# Designing a minibinder for a neutral metalloproteinase

Neutral metalloproteinase target: MPIMTESASVRPVRRILDGRNDPDSPVSAREEGGAPSGDAVVDGAYDALGVTWDFFRTVYGRNSIDGRGGPVEAVVRTGEPAVAWQRSRILLGDGGVPPVEAFAEQFTAGIIHHTAELESYGEPGALAVSLGNVFGVLAKQYGLQHTVQEADWLFGRGVASSDGAGGSLKDPARFHQAAHMTEYDDTSGDDGGVHANAGIPGHAFYLVATELGGHAWDRAGRIWYKALMEYAARTTNFSAFRYATIGAARDLDWSTDVVAKAWSAVGVER

Starting binder: MKVFIIDTDKISKEKAKELKKLVEDIGEEFGVEEVKAFKIERKKGSKVDIEKLKEKLEKLEEENEDIDVNFSDDNTIFILLE

The predicted pose of the binder on its target:
């Protein structure tokens, strides 16, 4: 076998499938390298998935969702309302092509599935949601080449907001998410409040990113990505992830104090 | 279970090396045969007395101002040297 086969030709292997209102029986709609299908939803998904794949590859060296260059699949027209990571695929809802940050959010869910396998309930579940939010926002910032000052820090989809957003890493309270442990929603609903409580680690990321300056994907994002890849486990909670991000910052020869202070600011001291 | 030792570079390199050795010796006592850069991994299938390990690490933390130990996660122990 050639010594450099994989590193010399690493490229996405995208597959866009048409769910035809049944995500359990999708059919092929476009393969990697194929000509545009002429279907705006299929071709838009193909392009957005490519941009998402390129972001993780270029910035973090990630070789696909599985880390091994495996195909990445997205299913359009699933007959379901939400974008999700399920069945080893990114499932799109019935409304056109979502923005790249939604693809990056689900791409991140896939990465977690292949790495830490964070539980879907309680603090580990909220951490997993926050990681999707973080890398979704970073993919948007990367595509726009925004600095931390230029970025809007918005993610998700919401009808109550004039900008159409459903969440903010900068101001979680604007979208009814917690920004501090004193606001932690200790509920049995929503898998233990995973969406509301995701605001806490998400806001910690925002604080690190703005303190470090420049482009968030480049420093804070590398800390978070390394923490996920090398320190996180199935049961990682907020306290444990604080230590993980401190370790990651140290591994990268960056300030651990900036990271520790951000977690303290959201109420995670130990 | 993994045990991570994180040297935050706030103490001397000599002190950090000394504290790392103490943690590693504790890990070896409990049958941990592999340490990855600031990590301790045990053999699959071995039964480690986790409560006794935690007790020894808690005592080490009590005896050393420069050690901060996190046990909040069932699969991971973090040890900060600072």
């Amino acid at each position: 076998m050639p010594i450099m086969t994989e590193s010399a030709s690493v490229r996405p292997v995208r597959r866009i499938l048409d769910g035809r209102n049944d995500p359990d029986s999708p059919v092929s709609a476009r393969e990697e390298g194929g000509a545009p299908s002429g279907d705006a939803v299929v071709d838009g998904a193909y392009d957005a998935l490519g941009v998402t794949w390129d972001f993780f590859r270029t910035v973090y060296g990630r070789n696909s969702i599985d880390g091994r260059g495996g195909p990445v699949e997205a299913v359009v027209r699933t007959g379901e309302p939400a974008v999700a990571w399920q069945r080893s695929r990114i499932l799109l809802g019935d409304g056109g092509v979502p923005p790249v940050e939604a693809f990056a959010e689900q791409f991140t869910a896939g990465i977690i599935h292949h790495t830490a396998e964070l539980e879907s309930y309680g603090e580990p579940g909220a951490l997993a949601v926050s990681l999707g939010n973080v890398f979704g926002v970073l993919a948007k910032q990367y595509g726009l080449q925004h600095t931390v000052q230029e970025a809007d820090w918005l993610f998700g989809r919401g009808v109550a907001s004039s900008d159409g957003a459903g969440g903010s890493l900068k101001d979680p309270a604007r979208f009814h998410q917690a920004a501090h442990m004193t606001e932690y929603d200790d509920t049995s609903g929503d898998d233990g409040g995973v969406h509301a409580n995701a605001g806490i680690p998400g806001h910690a990321f925002y604080l690190v990113a703005t303190e470090l300056g420049g482009h968030a994907w480049d420093r804070a994002g590398r800390i978070w990505y390394k923490a996920l890849m090398e320190y996180a486990a199935r049961t990682t909670n907020f306290s444990a992830f604080r230590y993980a991000t401190i370790g990651a910052a140290r591994d990268l020869d960056w300030s651990t104090d900036v990271v520790a202070k951000a977690w303290s600011a959201v109420g995670v001291e130990r | 279970m993994k045990v991570f030792i994180i040297d935050t570079d706030k103490i001397s390199k000599e002190k950090a090396k000394e504290l790392k050795k103490l943690v590693e010796d504790i890990g070896e006592e409990f049958g941990v045969e592999e340490v990855k850069a600031f990590k301790i991994e045990r053999k699959k299938g071995s039964k480690v007395d986790i409560e006794k390990l935690k007790e020894k690490l808690e005592k080490l933390e009590e005896e050393n101002e420069d050690i901060d130990v996190n046990f909040s996660d069932d699969n991971t122990i973090f040890i900060l040297l600072e």

All structures and binding outcomes here come from computation, and none has been measured experimentally.

## The binder's fourth strand and its neighbors

Trial 1. Binder Ser72 hydrogen-bonds to target Asn237 through both its backbone and its side chain. What does S72R do?

Prediction: It is expected to reduce affinity sharply. Arg72 bonds to the backbone of target Arg270 instead, and binder Asp73 stops packing on target Thr235 and Ala240. Arginine is probably too long for this spot. The starting binder remains the working design.

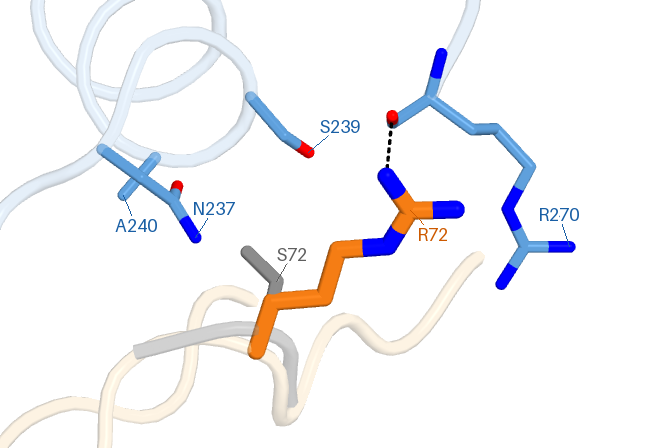
S72R with target Asn237, Ser239, Ala240 and Arg270; close-ups show the old side chain in gray, the new in orange and target residues in blue. Dashes in these pictures mark polar contacts in a single prediction; the description keeps to bonds found in a majority of the models.

Trial 2. Glu61, in the binder's second helix, forms a salt bridge with target Arg270. What follows from E61K?

Prediction: Binding is predicted to weaken, so Glu61 stays. Lys61 puts a positive charge near Arg270, likely turning attraction into repulsion.

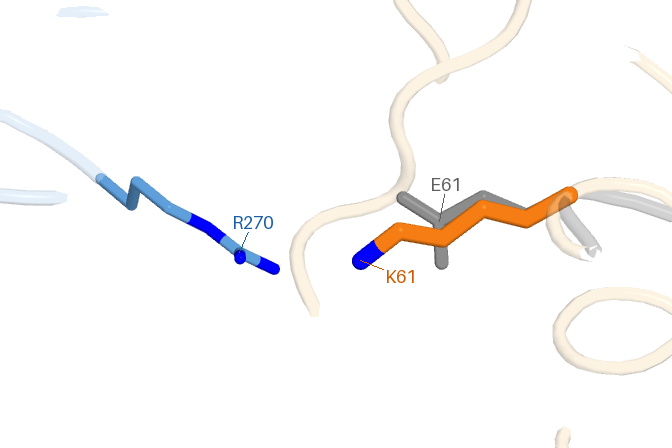
E61K beside target Arg270.

Trial 3. Binder Lys10 pairs with target Asp257, the backbone of binder Val69 bonds to target Arg270, and binder Asn75 touches target Ala233 and bonds to Thr235. How does the combination K10V, V69Q and N75T fare?

Prediction: It is computed to be highly unfavorable and is dropped. No reliable bound arrangement emerges. Valine cannot keep the salt bridge, but the blame cannot be assigned to one substitution.

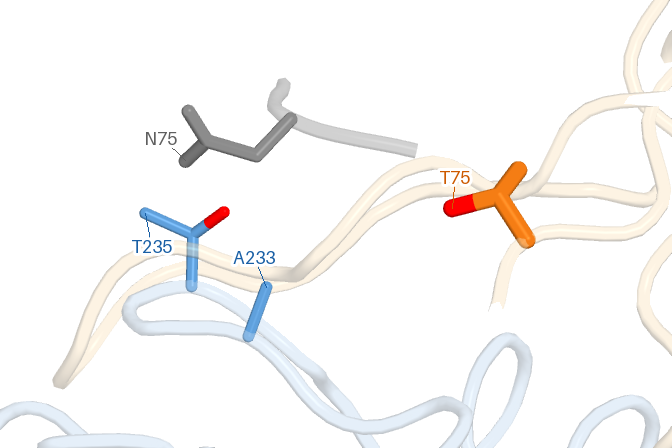
N75T overlaid on the earlier design's pose, with target Ala233 and Thr235.

## Loops and strands across the binding face

Trial 4. Binder Phe4 rests against target Tyr231, binder Asp9 lies against target Arg250, and binder Asp74 grazes target Thr235. What happens with F4Y, D9W and D74N?

Prediction: The set is predicted to destabilize the complex and is not kept. Tyr4 adds a hydrogen bond to the backbone of target Glu230, Trp9 packs on target Arg250 and Asp253, and Asn74 still grazes Thr235. Binder Asp73 loses target Ala240. Removing a negative charge beside Arg250 may outweigh the added contacts, though this trial cannot show that.

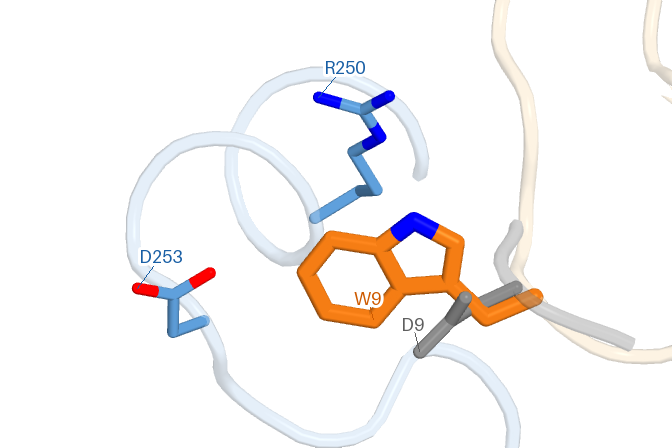
D9W with target Arg250 and Asp253.

Trial 5. Binder Lys10 pairs with target Asp257, and binder Asn70 bonds to target Ser239 and touches Tyr243. Binder Phe78 lies against target Tyr231, Ala240, Tyr243 and Ala244. What do K10Y, N70D and F78N do together?

Prediction: A large drop in affinity is expected, and the set is discarded. The binder has no dependable placement. Putting a small polar residue against a largely nonpolar patch is a plausible cause, but the other substitutions may contribute.

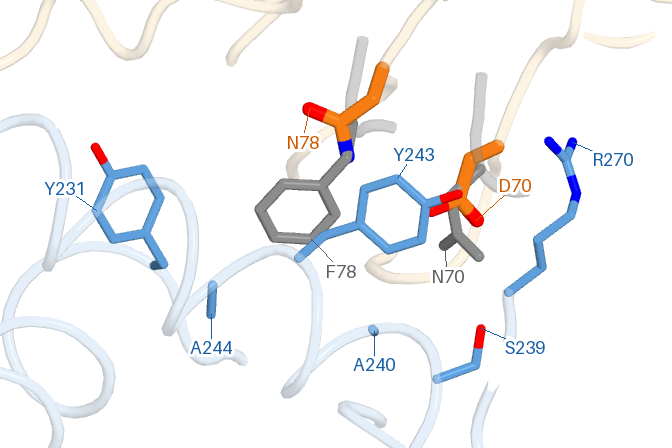
F78N and N70D overlaid on the earlier design's pose, with target Tyr231, Ser239, Ala240, Tyr243, Ala244 and Arg270.

Trial 6. The backbone of binder Asp7 bonds to target Arg250, while binder Phe38 has no lasting target contact. Binder Asn70 meets target Ser239 and Tyr243, and binder Ser72 meets target Asn237. What comes of D7I, F38G, N70Y and S72N?

Prediction: Together they are predicted to strengthen binding, and all four enter the working design. Ile7 keeps the backbone bond, and Gly38 brushes target Glu230. Tyr70 bonds to target Asn237 and spreads over Ser239, Ala240, Tyr243 and Arg270. Asn72 bonds to target Thr235 and packs on Ala240, while binder Asp73 and Asn75 give up contacts there. The broader coverage by tyrosine may help, though no substitution is tested alone.

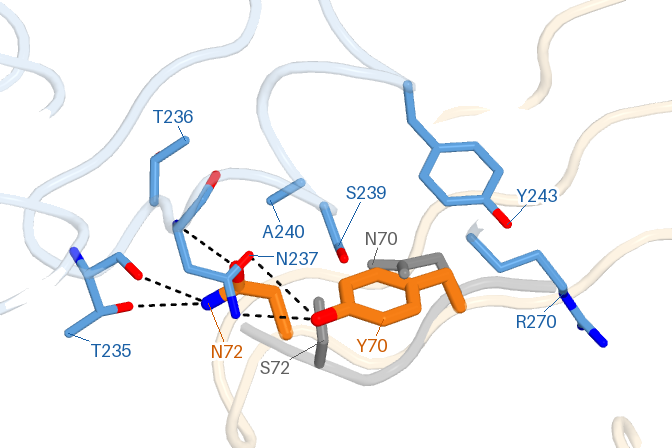
N70Y and S72N with target Thr235, Thr236, Asn237, Ser239, Ala240, Tyr243 and Arg270.

## The binder's first helix and the interface margins

Trial 7. Glu24, in the binder's first helix, makes no sustained contact with the target. Does E24L matter?

Prediction: It is computed to be favorable and is carried forward. Leu24 has no steady target contact either, so the interface does not explain the gain. Leucine might support the binder's own fold.

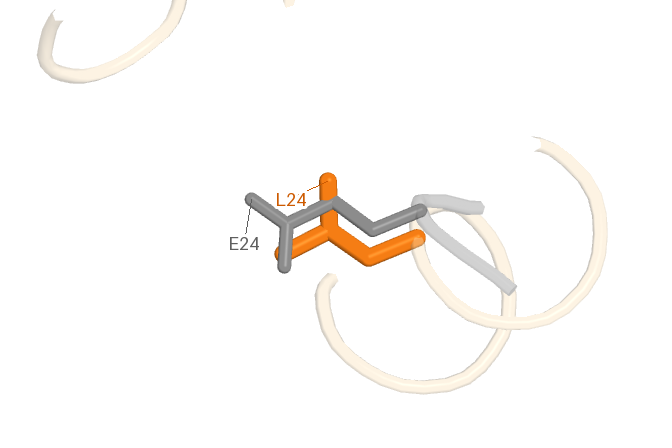
E24L, with no target residue near enough to draw.

Trial 8. Binder Gly27 in the first helix, Ala37 in a loop and Phe71 in the fourth strand all lack steady target contacts. What is the effect of G27L, A37P and F71V?

Prediction: The trio is expected to enhance affinity and joins the working design. None of the new residues engages the target. However, binder Asp9 gains hydrogen bonds to target Ser255 and Thr256, while binder Phe78 loses target Tyr231 and binder Lys10 packs less on target Asp257. Leucine suits helices better than glycine, and proline stiffens loops, so a subtle reshaping of the binder may be responsible.

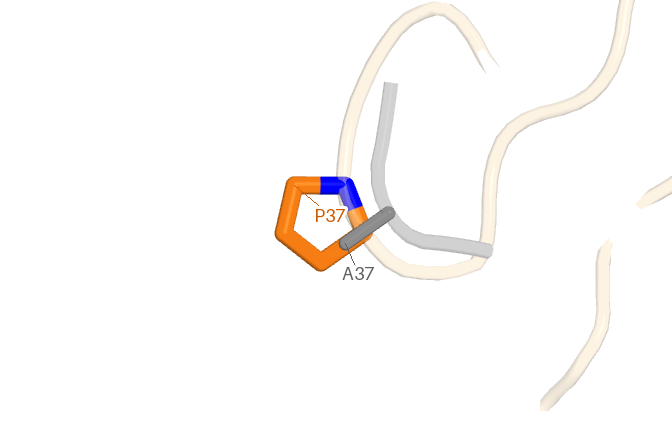
A37P, with no target residue within drawing range.

Trial 9. Binder Thr8 lightly touches target Ile246, Arg250 and Thr256, and binder Lys20 has no regular partner on the target. Binder Lys39 forms salt bridges with target Glu230 and Asp251 and packs on Tyr231. How do T8S, K20E and K39L compare with the working design?

Prediction: Computed binding is essentially unchanged, and the set is not adopted. Ser8 only skims Thr256, and neither Glu20 nor Leu39 holds a target contact. Binder Lys10 loses its salt bridge too. Binder Lys36 now pairs with Glu230, which may partly compensate.

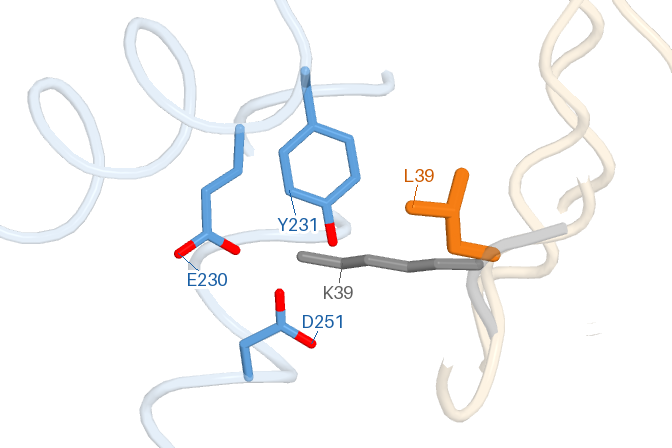
K39L with target Glu230, Tyr231 and Asp251.

## The patch around target Tyr231 and Tyr243

Trial 10. Phe78, on the binder's fifth strand, now sits against target Ala240 and Tyr243. What does F78V do?

Prediction: It is predicted to destabilize the complex severely, so Phe78 stays. No trustworthy docking arrangement is found. Valine is nonpolar too, but probably too short to fill the space over the target's alanine and reach its tyrosine.

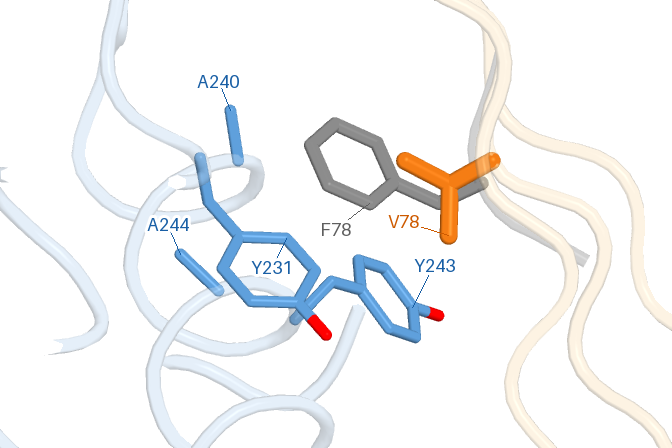
F78V with target Tyr231, Ala240, Tyr243 and Ala244.

Trial 11. Binder Phe4 touches target Tyr231, and binder Phe78 touches target Ala240 and Tyr243. Binder Asn72 bonds to target Thr235 and Asn237 and packs on Ala240. What results from F4M, N72L and F78W?

Prediction: Much weaker binding is predicted, and the working design stands. The binder's placement is again uncertain. Leucine's side chain cannot hydrogen-bond, methionine lacks a ring, and tryptophan may crowd the site. Any of these could contribute.

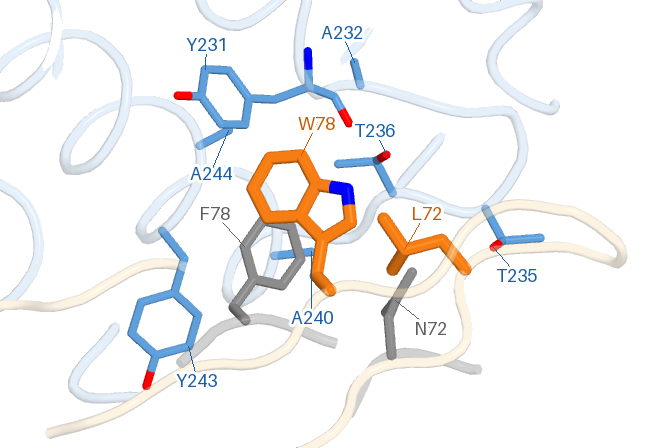
F78W and N72L with target Tyr231, Ala232, Thr235, Thr236, Ala240, Tyr243 and Ala244.

Trial 12. Phe4, on the binder's first strand, packs against target Tyr231. What about F4L alone?

Prediction: It is computed to be strongly unfavorable and is set aside. Leu4 still touches Tyr231, and binder Lys2 gains a bond to the backbone of target Glu230. However, binder Asp9 loses Ser255 and a backbone bond to Thr256 on the target. A ring at position 4 may help seat the whole strand and the loop after it.

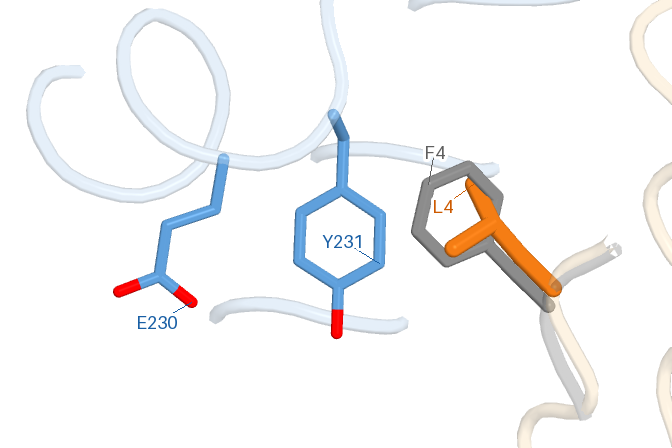
F4L with target Glu230 and Tyr231.

## The stretch from target Arg250 to Asp257

Trial 13. Binder Asp9 forms a salt bridge with target Arg250 and hydrogen-bonds to Ser255, Thr256 and the backbone of Asp257. Binder Lys10 pairs with target Asp257, binder Val69 bonds through its backbone to target Arg270, and binder Leu80 packs on target Tyr243 and Ile246. How do D9E, K10G, V69T and L80I fare?

Prediction: Affinity is expected to fall steeply, and none is retained. Glu9 keeps some hydrogen bonds but loses Arg250 and brings its charge near the like-charged Asp257. Gly10 loses the salt bridge, Ile80 loses Ile246, and Thr69 keeps the backbone bond. These losses probably add up.

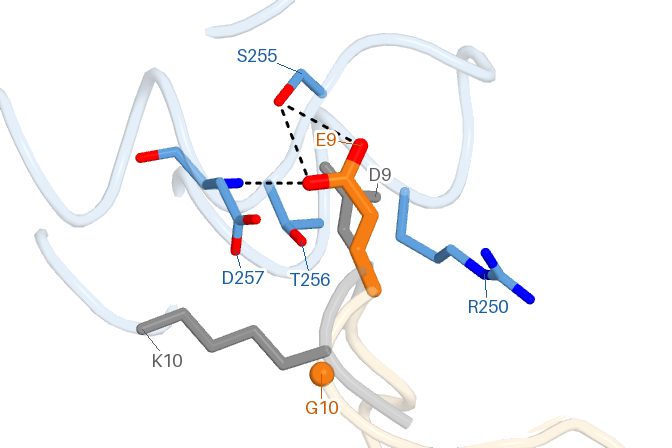
D9E and K10G with target Arg250, Ser255, Thr256 and Asp257.

Trial 14. Binder Asp9 contacts target Arg250, Ser255, Thr256 and Asp257. What does D9I do by itself?

Prediction: The substitution is predicted to weaken binding, so Asp9 stays. Ile9 makes no lasting contact, and binder Lys39 loses its salt bridges. This polar site seems to suit a short, acidic side chain.

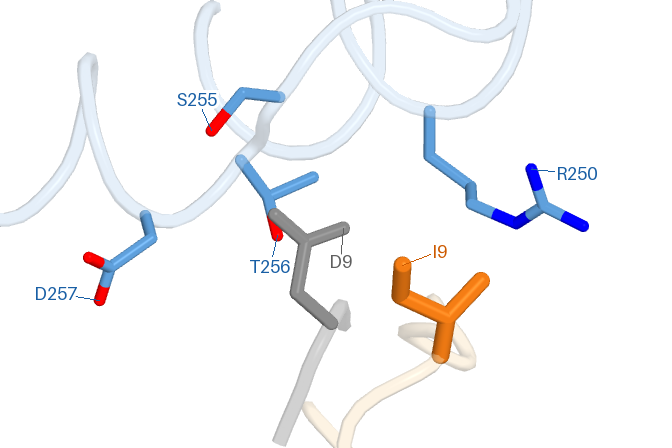
D9I with target Arg250, Ser255, Thr256 and Asp257.

## Side chains facing the target's tyrosines

Trial 15. Binder Phe4 and Lys39 both touch target Tyr231, and Lys39 also pairs with target Glu230 and Asp251. Binder Tyr70 bonds to target Asn237 and covers Ser239, Ala240 and Tyr243. What follows from F4D, K39I and Y70N?

Prediction: The combination is computed to be very unfavorable and is left behind. Asp4 still touches Tyr231, Ile39 disengages, and Asn70 meets only Ser239 and Tyr243. Some contacts appear elsewhere, but binder Ile6 loses target Ile246 and binder Asp9 loses target Ser255. Removing both aromatic rings is a likely cause, though their separate effects are unknown.

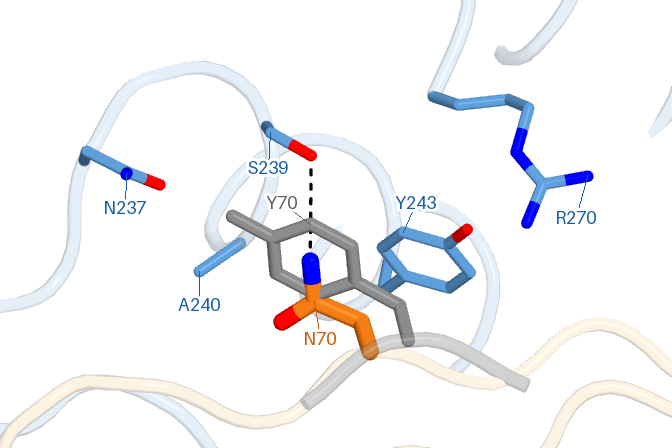
Y70N with target Asn237, Ser239, Ala240, Tyr243 and Arg270.

Trial 16. Binder Phe4 leans on target Tyr231. What does F4Y do on its own?

Prediction: Expected affinity stays about level, and Phe4 is retained. Tyr4 preserves the packing and bonds to the backbone of target Glu230. The ring seems to matter more than the added bond. This also suggests that D9W or D74N caused the decline in trial 4, although the surrounding sequence differed.

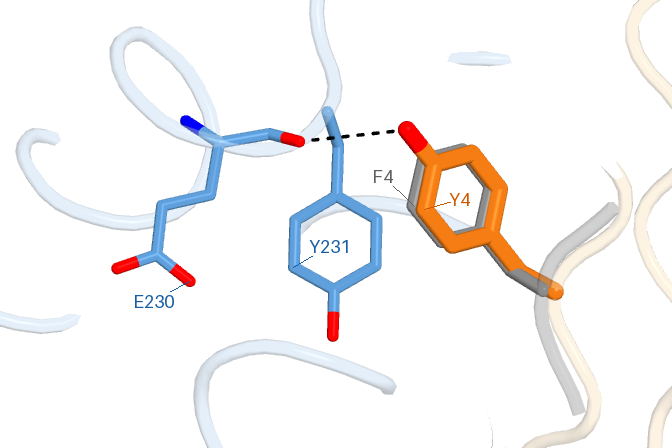
F4Y with target Glu230 and Tyr231.

## What this target wants

The best design carries D7I, E24L, G27L, A37P, F38G, N70Y, F71V and S72N. It is predicted to bind far more strongly than the starting binder, with a confidently modelled interface.

Final binder: MKVFIIITDKISKEKAKELKKLVLDILEEFGVEEVKPGKIERKKGSKVDIEKLKEKLEKLEEENEDIDVYVNDDNTIFILLE

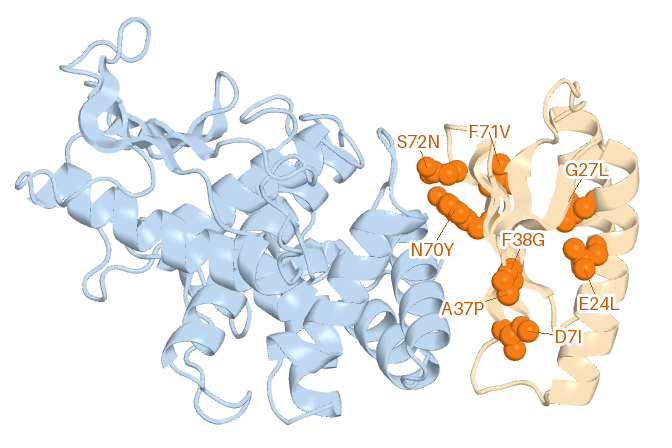
The final complex, with the target in pale blue, the binder in pale orange and side chains that differ from the start as orange spheres.

The predictions favor aromatic packing against the target's helical surface. Binder position 4 takes phenylalanine or tyrosine against target Tyr231, and position 78 favors phenylalanine against target Ala240 and Tyr243. Binder Tyr70, Leu80 and Ile6 extend this coverage, although none is tested alone.

Around that core, the predictions favor matched polar groups: binder Asp9 beside target Arg250, Ser255 and Thr256, binder Glu61 opposite target Arg270, and a compact hydrogen-bonding residue at position 72 near target Thr235 and Asn237. The salt bridges of binder Lys10 and Lys39 look more replaceable. Substitutions away from the interface, such as E24L, can also improve predicted binding.

The computed results argue against smaller aliphatic residues at binder positions 4 and 78, a nonpolar residue at 9, a positive charge at 61 and arginine at 72.